# Mutating a minibinder against a TIGR00725 family protein

The target is a TIGR00725 family protein from Actinomycetes.

Target sequence: MVARQIAVCGPRDCRDIDAERAEEVGRLLAEAGVTVVCGGGRGVMAAVARGASAAGGLVVGIRPDTDRDAICDGLSVVIWTGMGEARNSIIVESVDGVIVIGGSPGTLSELALANRRGGIPVVQLGGWEVFRDGEPVDLGAVAATPTEAVALALGRGVDAME

Starting binder: MKEYTKDELFLLDALAVGAVGGMPYEYDPSVEESVGGKFTKESFKKYVKMMHEAFANPDATDEEIVAIYEKYGFKLKKLDDN

The two are predicted to dock like this:
Amino acid sequence: MVARQIAVCGPRDCRDIDAERAEEVGRLLAEAGVTVVCGGGRGVMAAVARGASAAGGLVVGIRPDTDRDAICDGLSVVIWTGMGEARNSIIVESVDGVIVIGGSPGTLSELALANRRGGIPVVQLGGWEVFRDGEPVDLGAVAATPTEAVALALGRGVDAME
Amino acid sequence: MKEYTKDELFLLDALAVGAVGGMPYEYDPSVEESVGGKFTKESFKKYVKMMHEAFANPDATDEEIVAIYEKYGFKLKKLDDN
Repeated sequence: MVARQIAVCGPRDCRDIDAERAEEVGRLLAEAGVTVVCGGGRGVMAAVARGASAAGGLVVGIRPDTDRDAICDGLSVVIWTGMGEARNSIIVESVDGVIVIGGSPGTLSELALANRRGGIPVVQLGGWEVFRDGEPVDLGAVAATPTEAVALALGRGVDAME
Repeated sequence: MKEYTKDELFLLDALAVGAVGGMPYEYDPSVEESVGGKFTKESFKKYVKMMHEAFANPDATDEEIVAIYEKYGFKLKKLDDN
């Protein structure tokens, strides 16, 4: 039996609030006994790895390159794929839920990939909503806090996290 | 299973291909698998144009990118501005 795995995605160049959110998400996932999967780079990826590793969690970094110097601290396992952005499919297909933290409008792509994979919770923490003809496009559950994001990703209510 | 309108599926498919580096100039059969095989030749051409515009300038501001999405019929709202 494989322990539950949750992906955390977000921009390499992030706001301080996004890094704070990612660090807390990482801590909460680790405390819940969940393996964290991320891209292993800068920004949100580095912050989630830092939060999870500080709480004793297992963190898997799935790298787009083979550059051994380009990884963040806090990774337990690193998989250098050399696949460029195609590595994002490995992340999304390997997990039981996805949390996307922050980003610019140009980073909605990871959120869309997770939704199109289907069959697992997808959660936005910050970032952008998309509307067509006045109706929201469903890009996943919207969380206001790291606690809510983790609860939604694990398929639990916010009350269950307390 | 979530149901999407045709326009929503086009957006999600275009964005999902972008998430896996979906402007390959080399053969890469994993792209079709990554997005579930639902991309059409005509949708792919629209996607390429939209994604080229959206990613043409890595220094583009959020406003510039939002304008590109709006050109293709999608309105964006920032979640942190409540």

All structures and binding effects here are computed, not measured.

## Step 1: L15Y

Binder L15, in the first helix, touches target A112 and hydrogen-bonds through its backbone to target S109. What does tyrosine do here?

Prediction: The variant is predicted to bind more weakly than the starting design, which remains the baseline. It cannot be placed reliably on the target, perhaps because the ring needs more room than leucine.

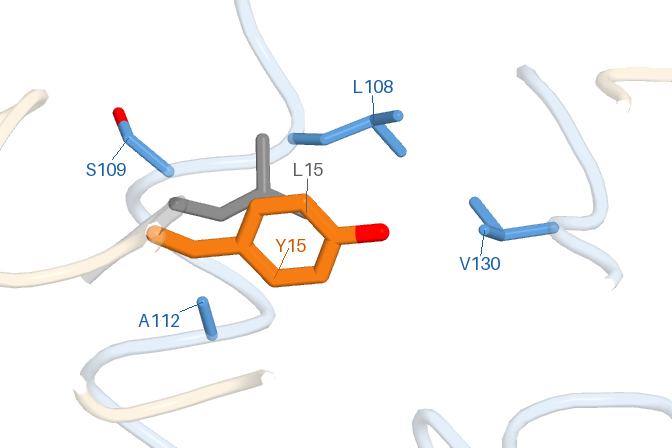
L15Y near target L108, S109, A112 and V130, with the old side chain gray, the new one orange and target residues blue. In every panel, a dashed line is a polar contact in that particular model; some don't hold up in repeat predictions, and the text doesn't count them.

## Step 2: L9W and D13E

In the binder's first helix, L9 grazes target R116 and D13 forms a salt bridge with it. What follows when both grow larger?

Prediction: Modelled binding is about the same, so the baseline stays. E13 keeps the salt bridge and W9 finds no lasting contact, suggesting that either acid can serve this arginine.

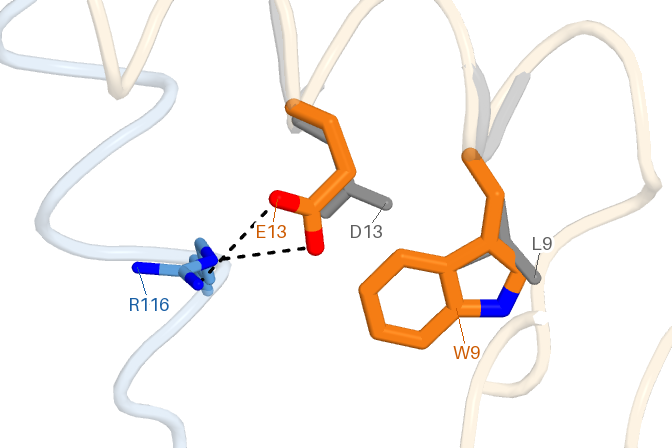
L9W and D13E beside target R116.

## Step 3: E3K

Binder E3 sits in a loop without a steady target partner. Does reversing its charge matter?

Prediction: This design is predicted to bind more tightly and becomes the baseline. K3 has no steady partner either, so contacts do not explain the gain.

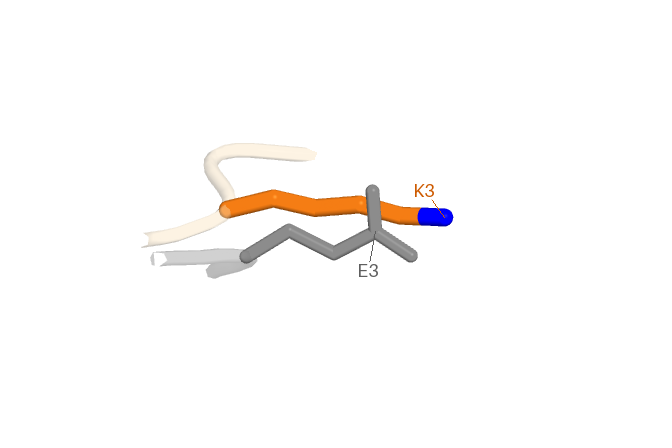
E3K, with no target residue near enough to draw.

## Step 4: L12K and D13N

On the binder's first helix, L12 rests against target A112 and R116, while D13 pairs with that arginine. How do lysine and asparagine fare?

Prediction: The pair is predicted to bind far more weakly and is dropped. No reliable pose emerges. Adding a positive charge near target R116 while removing a negative one may cause repulsion, though neither mutation is tested alone.

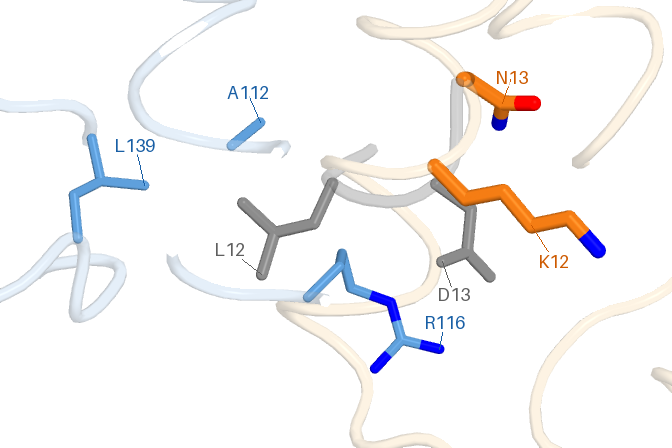
L12K and D13N laid onto the earlier design's pose, with target A112, R116 and L139.

## Step 5: A19F

Binder A19, in the first helix, lies against target S109 and L113, its backbone hydrogen-bonded to target N88. What happens with phenylalanine?

Prediction: Far weaker binding is predicted, and alanine stays. The binder's placement becomes uncertain, probably because a site that suits a methyl group cannot hold a ring.

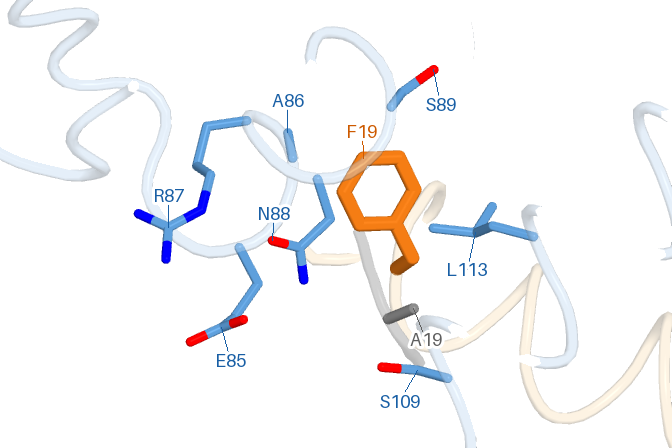
A19F among target E85, N88, S89, S109 and L113.

## Step 6: G36L, M50E and L79I

Binder G36 (loop) and M50 (second helix) lack stable target contacts. L79, just past the binder's strand, touches target Q124, G126 through E129, and V142, with a backbone hydrogen bond to G127. What do the three mutations do together?

Prediction: They are predicted to make the design bind more tightly, and all join the baseline. I79 keeps those contacts except Q124. Elsewhere, binder Y4 gains a hydrogen bond to target N115, while binder D7 loses its salt bridge to target R132. No single mutation can be credited.

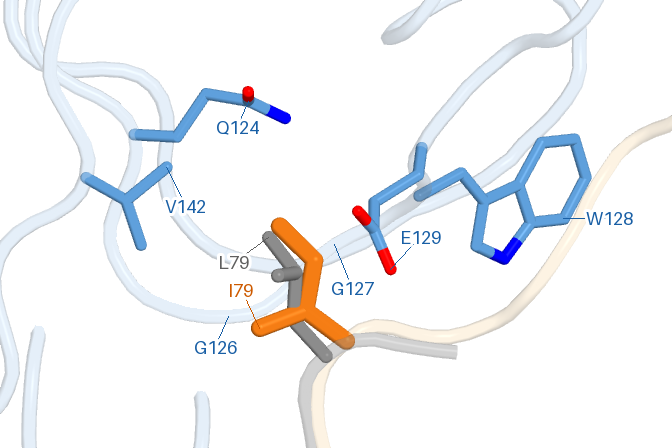
L79I with target Q124, G126, G127, W128, E129 and V142.

## Step 7: E32D and H52Q

Neither binder E32, in a loop, nor H52, in the second helix, steadily touches the target. What comes of a shorter acid and a glutamine?

Prediction: The variant is predicted to bind more tightly, so both are carried forward. Neither new residue holds a target contact, leaving the cause unclear.

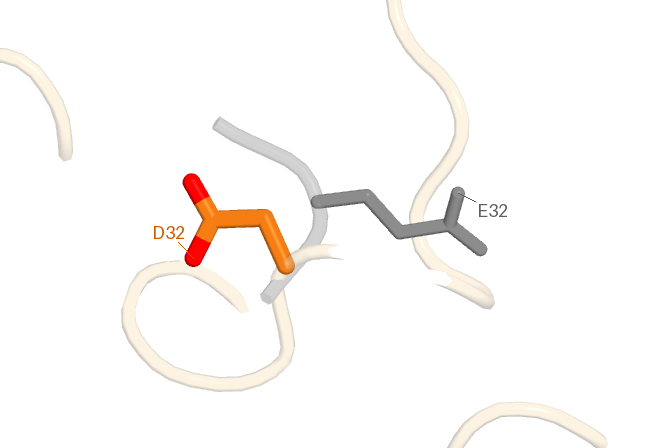
E32D, with no target residue within drawing range.

## Step 8: V20H

Binder V20, in the first helix, meets target L113. How does a polar ring compare?

Prediction: Expected binding is essentially unchanged, as is the baseline. H20 only brushes target E85, A86 and L113, which suggests a tolerant edge position.

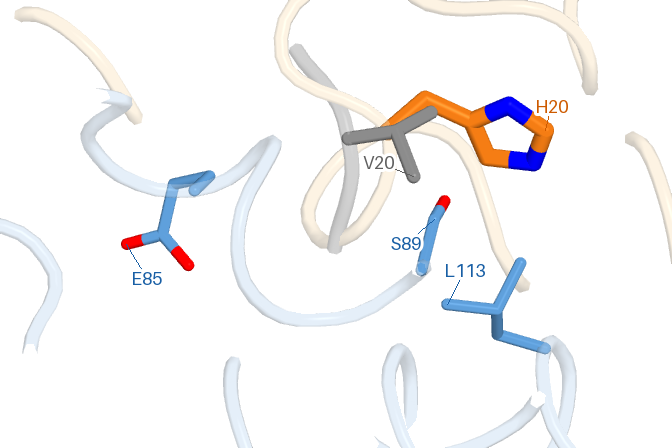
V20H near target E85, S89 and L113.

## Step 9: D13Y, G18N and K38I

In the binder's first helix, D13 pairs with target R116 and G18 skims target E85 and S109. Binder loop residue K38 pairs with target D133. What if all three change?

Prediction: This combination is predicted to bind far more weakly and is discarded. Y13 still touches target R116, N18 remains marginal, and I38 meets target R132. Losing both salt bridges is a plausible cause, but the effects cannot be separated.

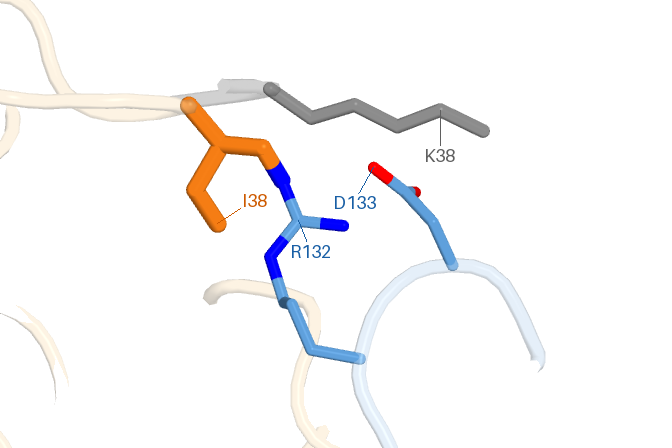
K38I with target R132 and D133.

## Step 10: F55H

Binder F55, in the second helix, covers target P105 and G106. What does histidine's ring do in its place?

Prediction: With histidine, the design is predicted to bind more weakly, so F55 stays. H55 only grazes target P105, G106 and S109; this proline-glycine surface probably prefers a larger, nonpolar ring.

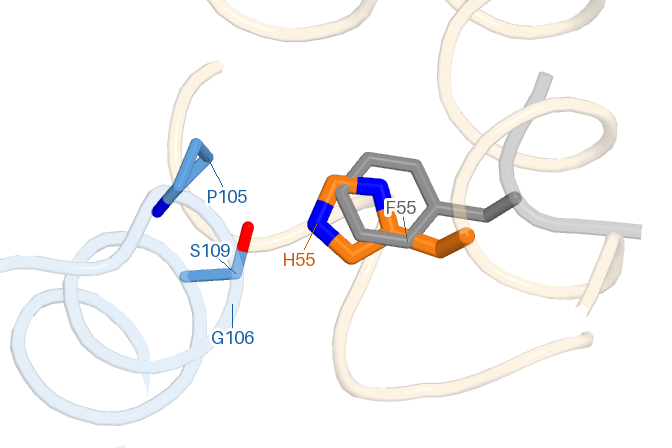
F55H beside target P105, G106 and S109.

## Step 11: Y4N and K77R

Binder loop residue Y4 hydrogen-bonds to target N115 and the backbone of D138. On the binder's strand, K77 pairs backbones with target E129 and touches F131. How do asparagine and arginine compare?

Prediction: The result is predicted to bind far more weakly, and the baseline holds. R77 adds a salt bridge to target E129, but N4 misses target N115, and binder K2 loses its salt bridge to target D138. Those losses may outweigh the gain.

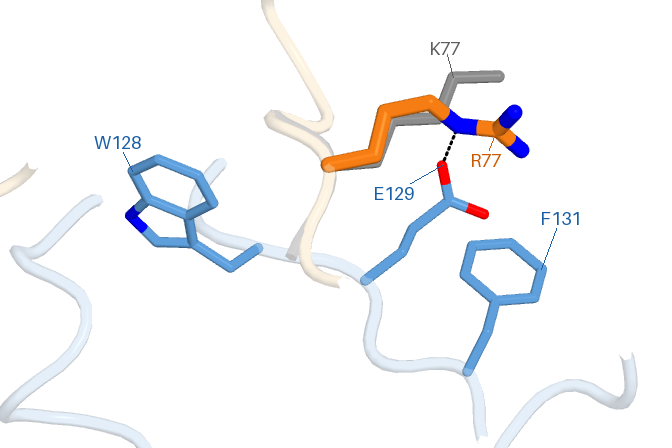
K77R with target W128, E129 and F131.

## Step 12: Y4M and D13E

Binder Y4 spans target N115 and D138, and binder D13 pairs with target R116. What is the effect of methionine and glutamate?

Prediction: Binding is predicted to be much weaker, and neither is kept. E13 retains its salt bridge, while M4 touches target V137 without either of tyrosine's hydrogen bonds. Binder K2 again loses target D138. Since D13E was tolerated in step 2, Y4M is the likelier cause.

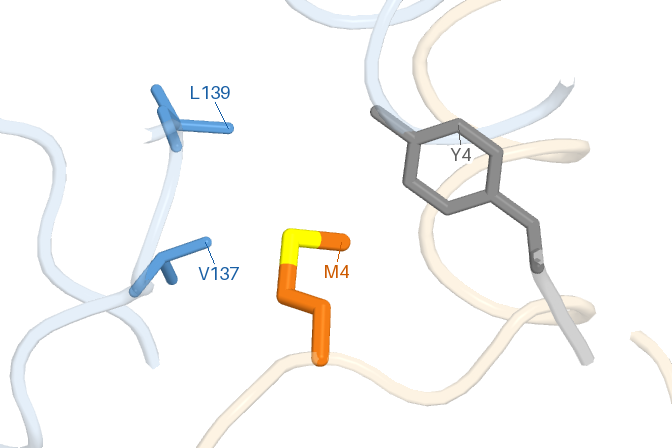
Y4M near target V137 and L139, with the old binder laid onto the new pose.

## Step 13: L11V and G18M

In the binder's first helix, L11 contacts target R132, and G18 lightly touches target E85 and S109. What happens when one shrinks and the other grows?

Prediction: The variant is predicted to bind more weakly and is set aside. V11 adds target V137 and M18 reaches target P105, but binder F55 loses target P105 and G106. Methionine may be displacing that ring.

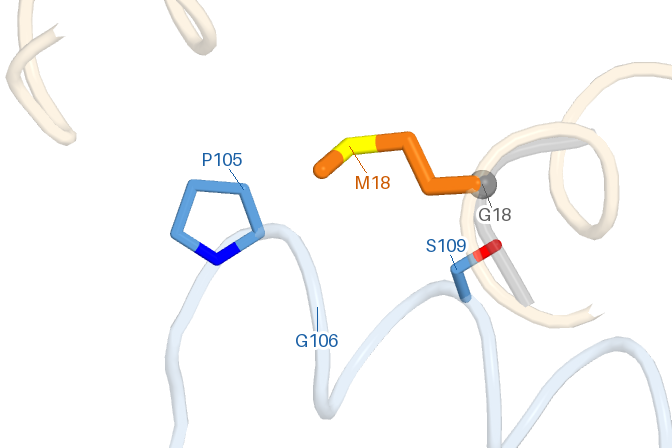
G18M with target P105, G106 and S109.

## Step 14: V20A

Binder V20 leans on target L113. Does trimming it to alanine make a difference?

Prediction: It is predicted to bind about as tightly, so valine remains. A20 makes only glancing contact with target E85, A86, S89 and L113. As with histidine, this suggests the side chain contributes little.

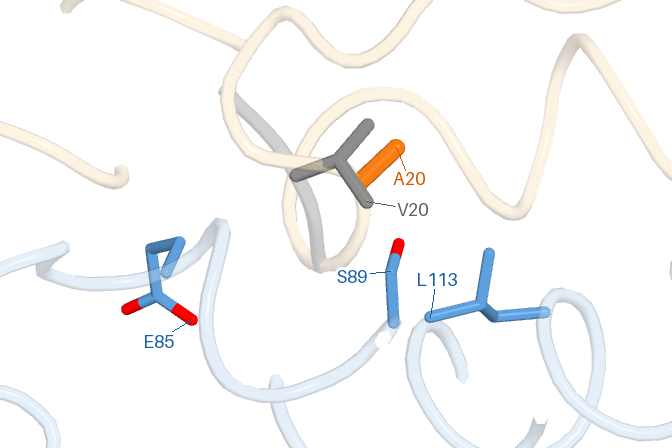
V20A near target E85, S89 and L113.

## Step 15: A16E, A19G and K77R

On the binder's first helix, A16 touches target A112 and L113, and A19 meets target N88, S109, E110 and L113. Binder K77 lies along target E129 and F131. How does this combination fare?

Prediction: The triple mutant is predicted to bind far more weakly, leaving the baseline in place. E16 keeps target L113 but loses A112, and G19 retains only a backbone hydrogen bond, now to target S109. R77 again forms a salt bridge with target E129. Putting charge against a nonpolar patch and removing a close-fitting methyl could both hurt, though neither is isolated.

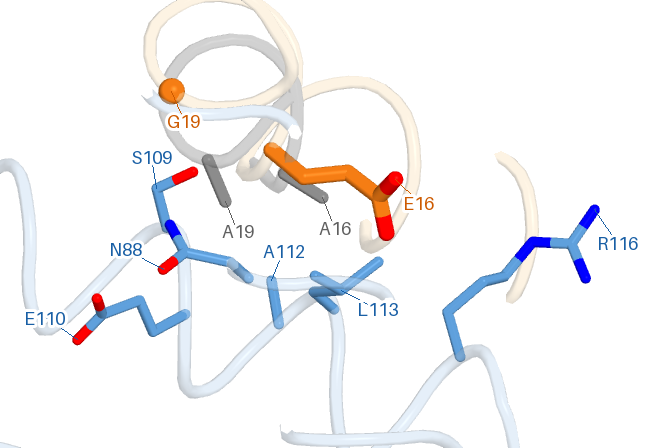
A16E and A19G with target N88, S109, E110, A112, L113 and R116.

## Step 16: F74L

Binder F74, in the loop before the strand, sits against target V130 and R132. What changes with leucine?

Prediction: The leucine variant is predicted to bind more weakly and is not adopted. L74 touches the same residues, but binder F39 and Y72 lose their contacts with target R132. The aromatic ring may help position that arginine.

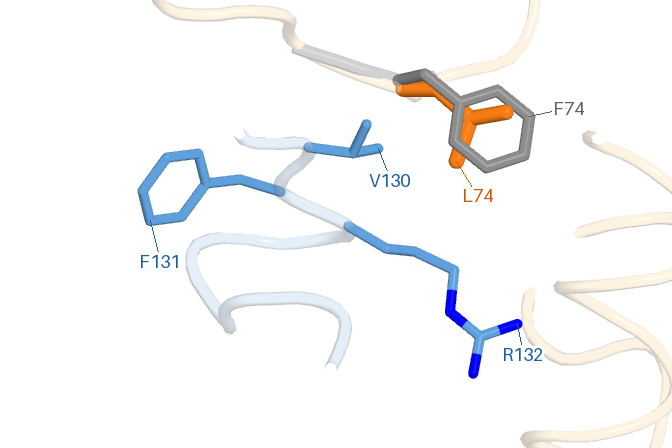
F74L beside target V130, F131 and R132.

## The design with E3K, E32D, G36L, M50E, H52Q and L79I

The best design comes from step 7 and is predicted to bind far more tightly than the start, with a confidently modelled interface. Of its new residues, only I79 steadily touches the target.

Final binder: MKKYTKDELFLLDALAVGAVGGMPYEYDPSVDESVLGKFTKESFKKYVKEMQEAFANPDATDEEIVAIYEKYGFKLKKIDDN

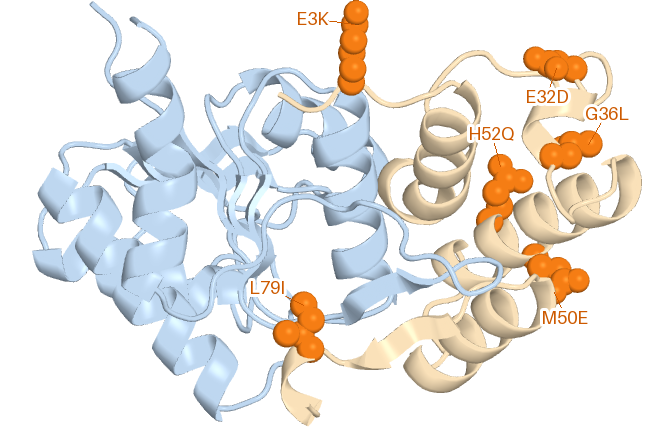
The final complex, with the target pale blue, the binder pale orange and the mutated side chains as orange spheres.

## What this target wants from a binder

The predictions favor a closely fitted binder helix against target S109, A112 and L113, with leucines at 12 and 15, alanines at 16 and 19, and an acid at 13 for target R116. They also favor binder Y4 hydrogen-bonding to target N115 and D138, binder F55 over target P105 and G106, and binder F74 against target V130 and R132. Support for positions 4, 12, 13 and 16 comes only from combined mutations. In the model, binder K75, K77 and I79 pair backbones with target F131, E129 and G127, while binder position 20 tolerates histidine or alanine.

The predictions disfavor bulky rings at binder positions 15 and 19, smaller replacements for F55 and F74, and combinations that put charge at 12 or 16, enlarge G18, replace Y4 or remove the acid at 13.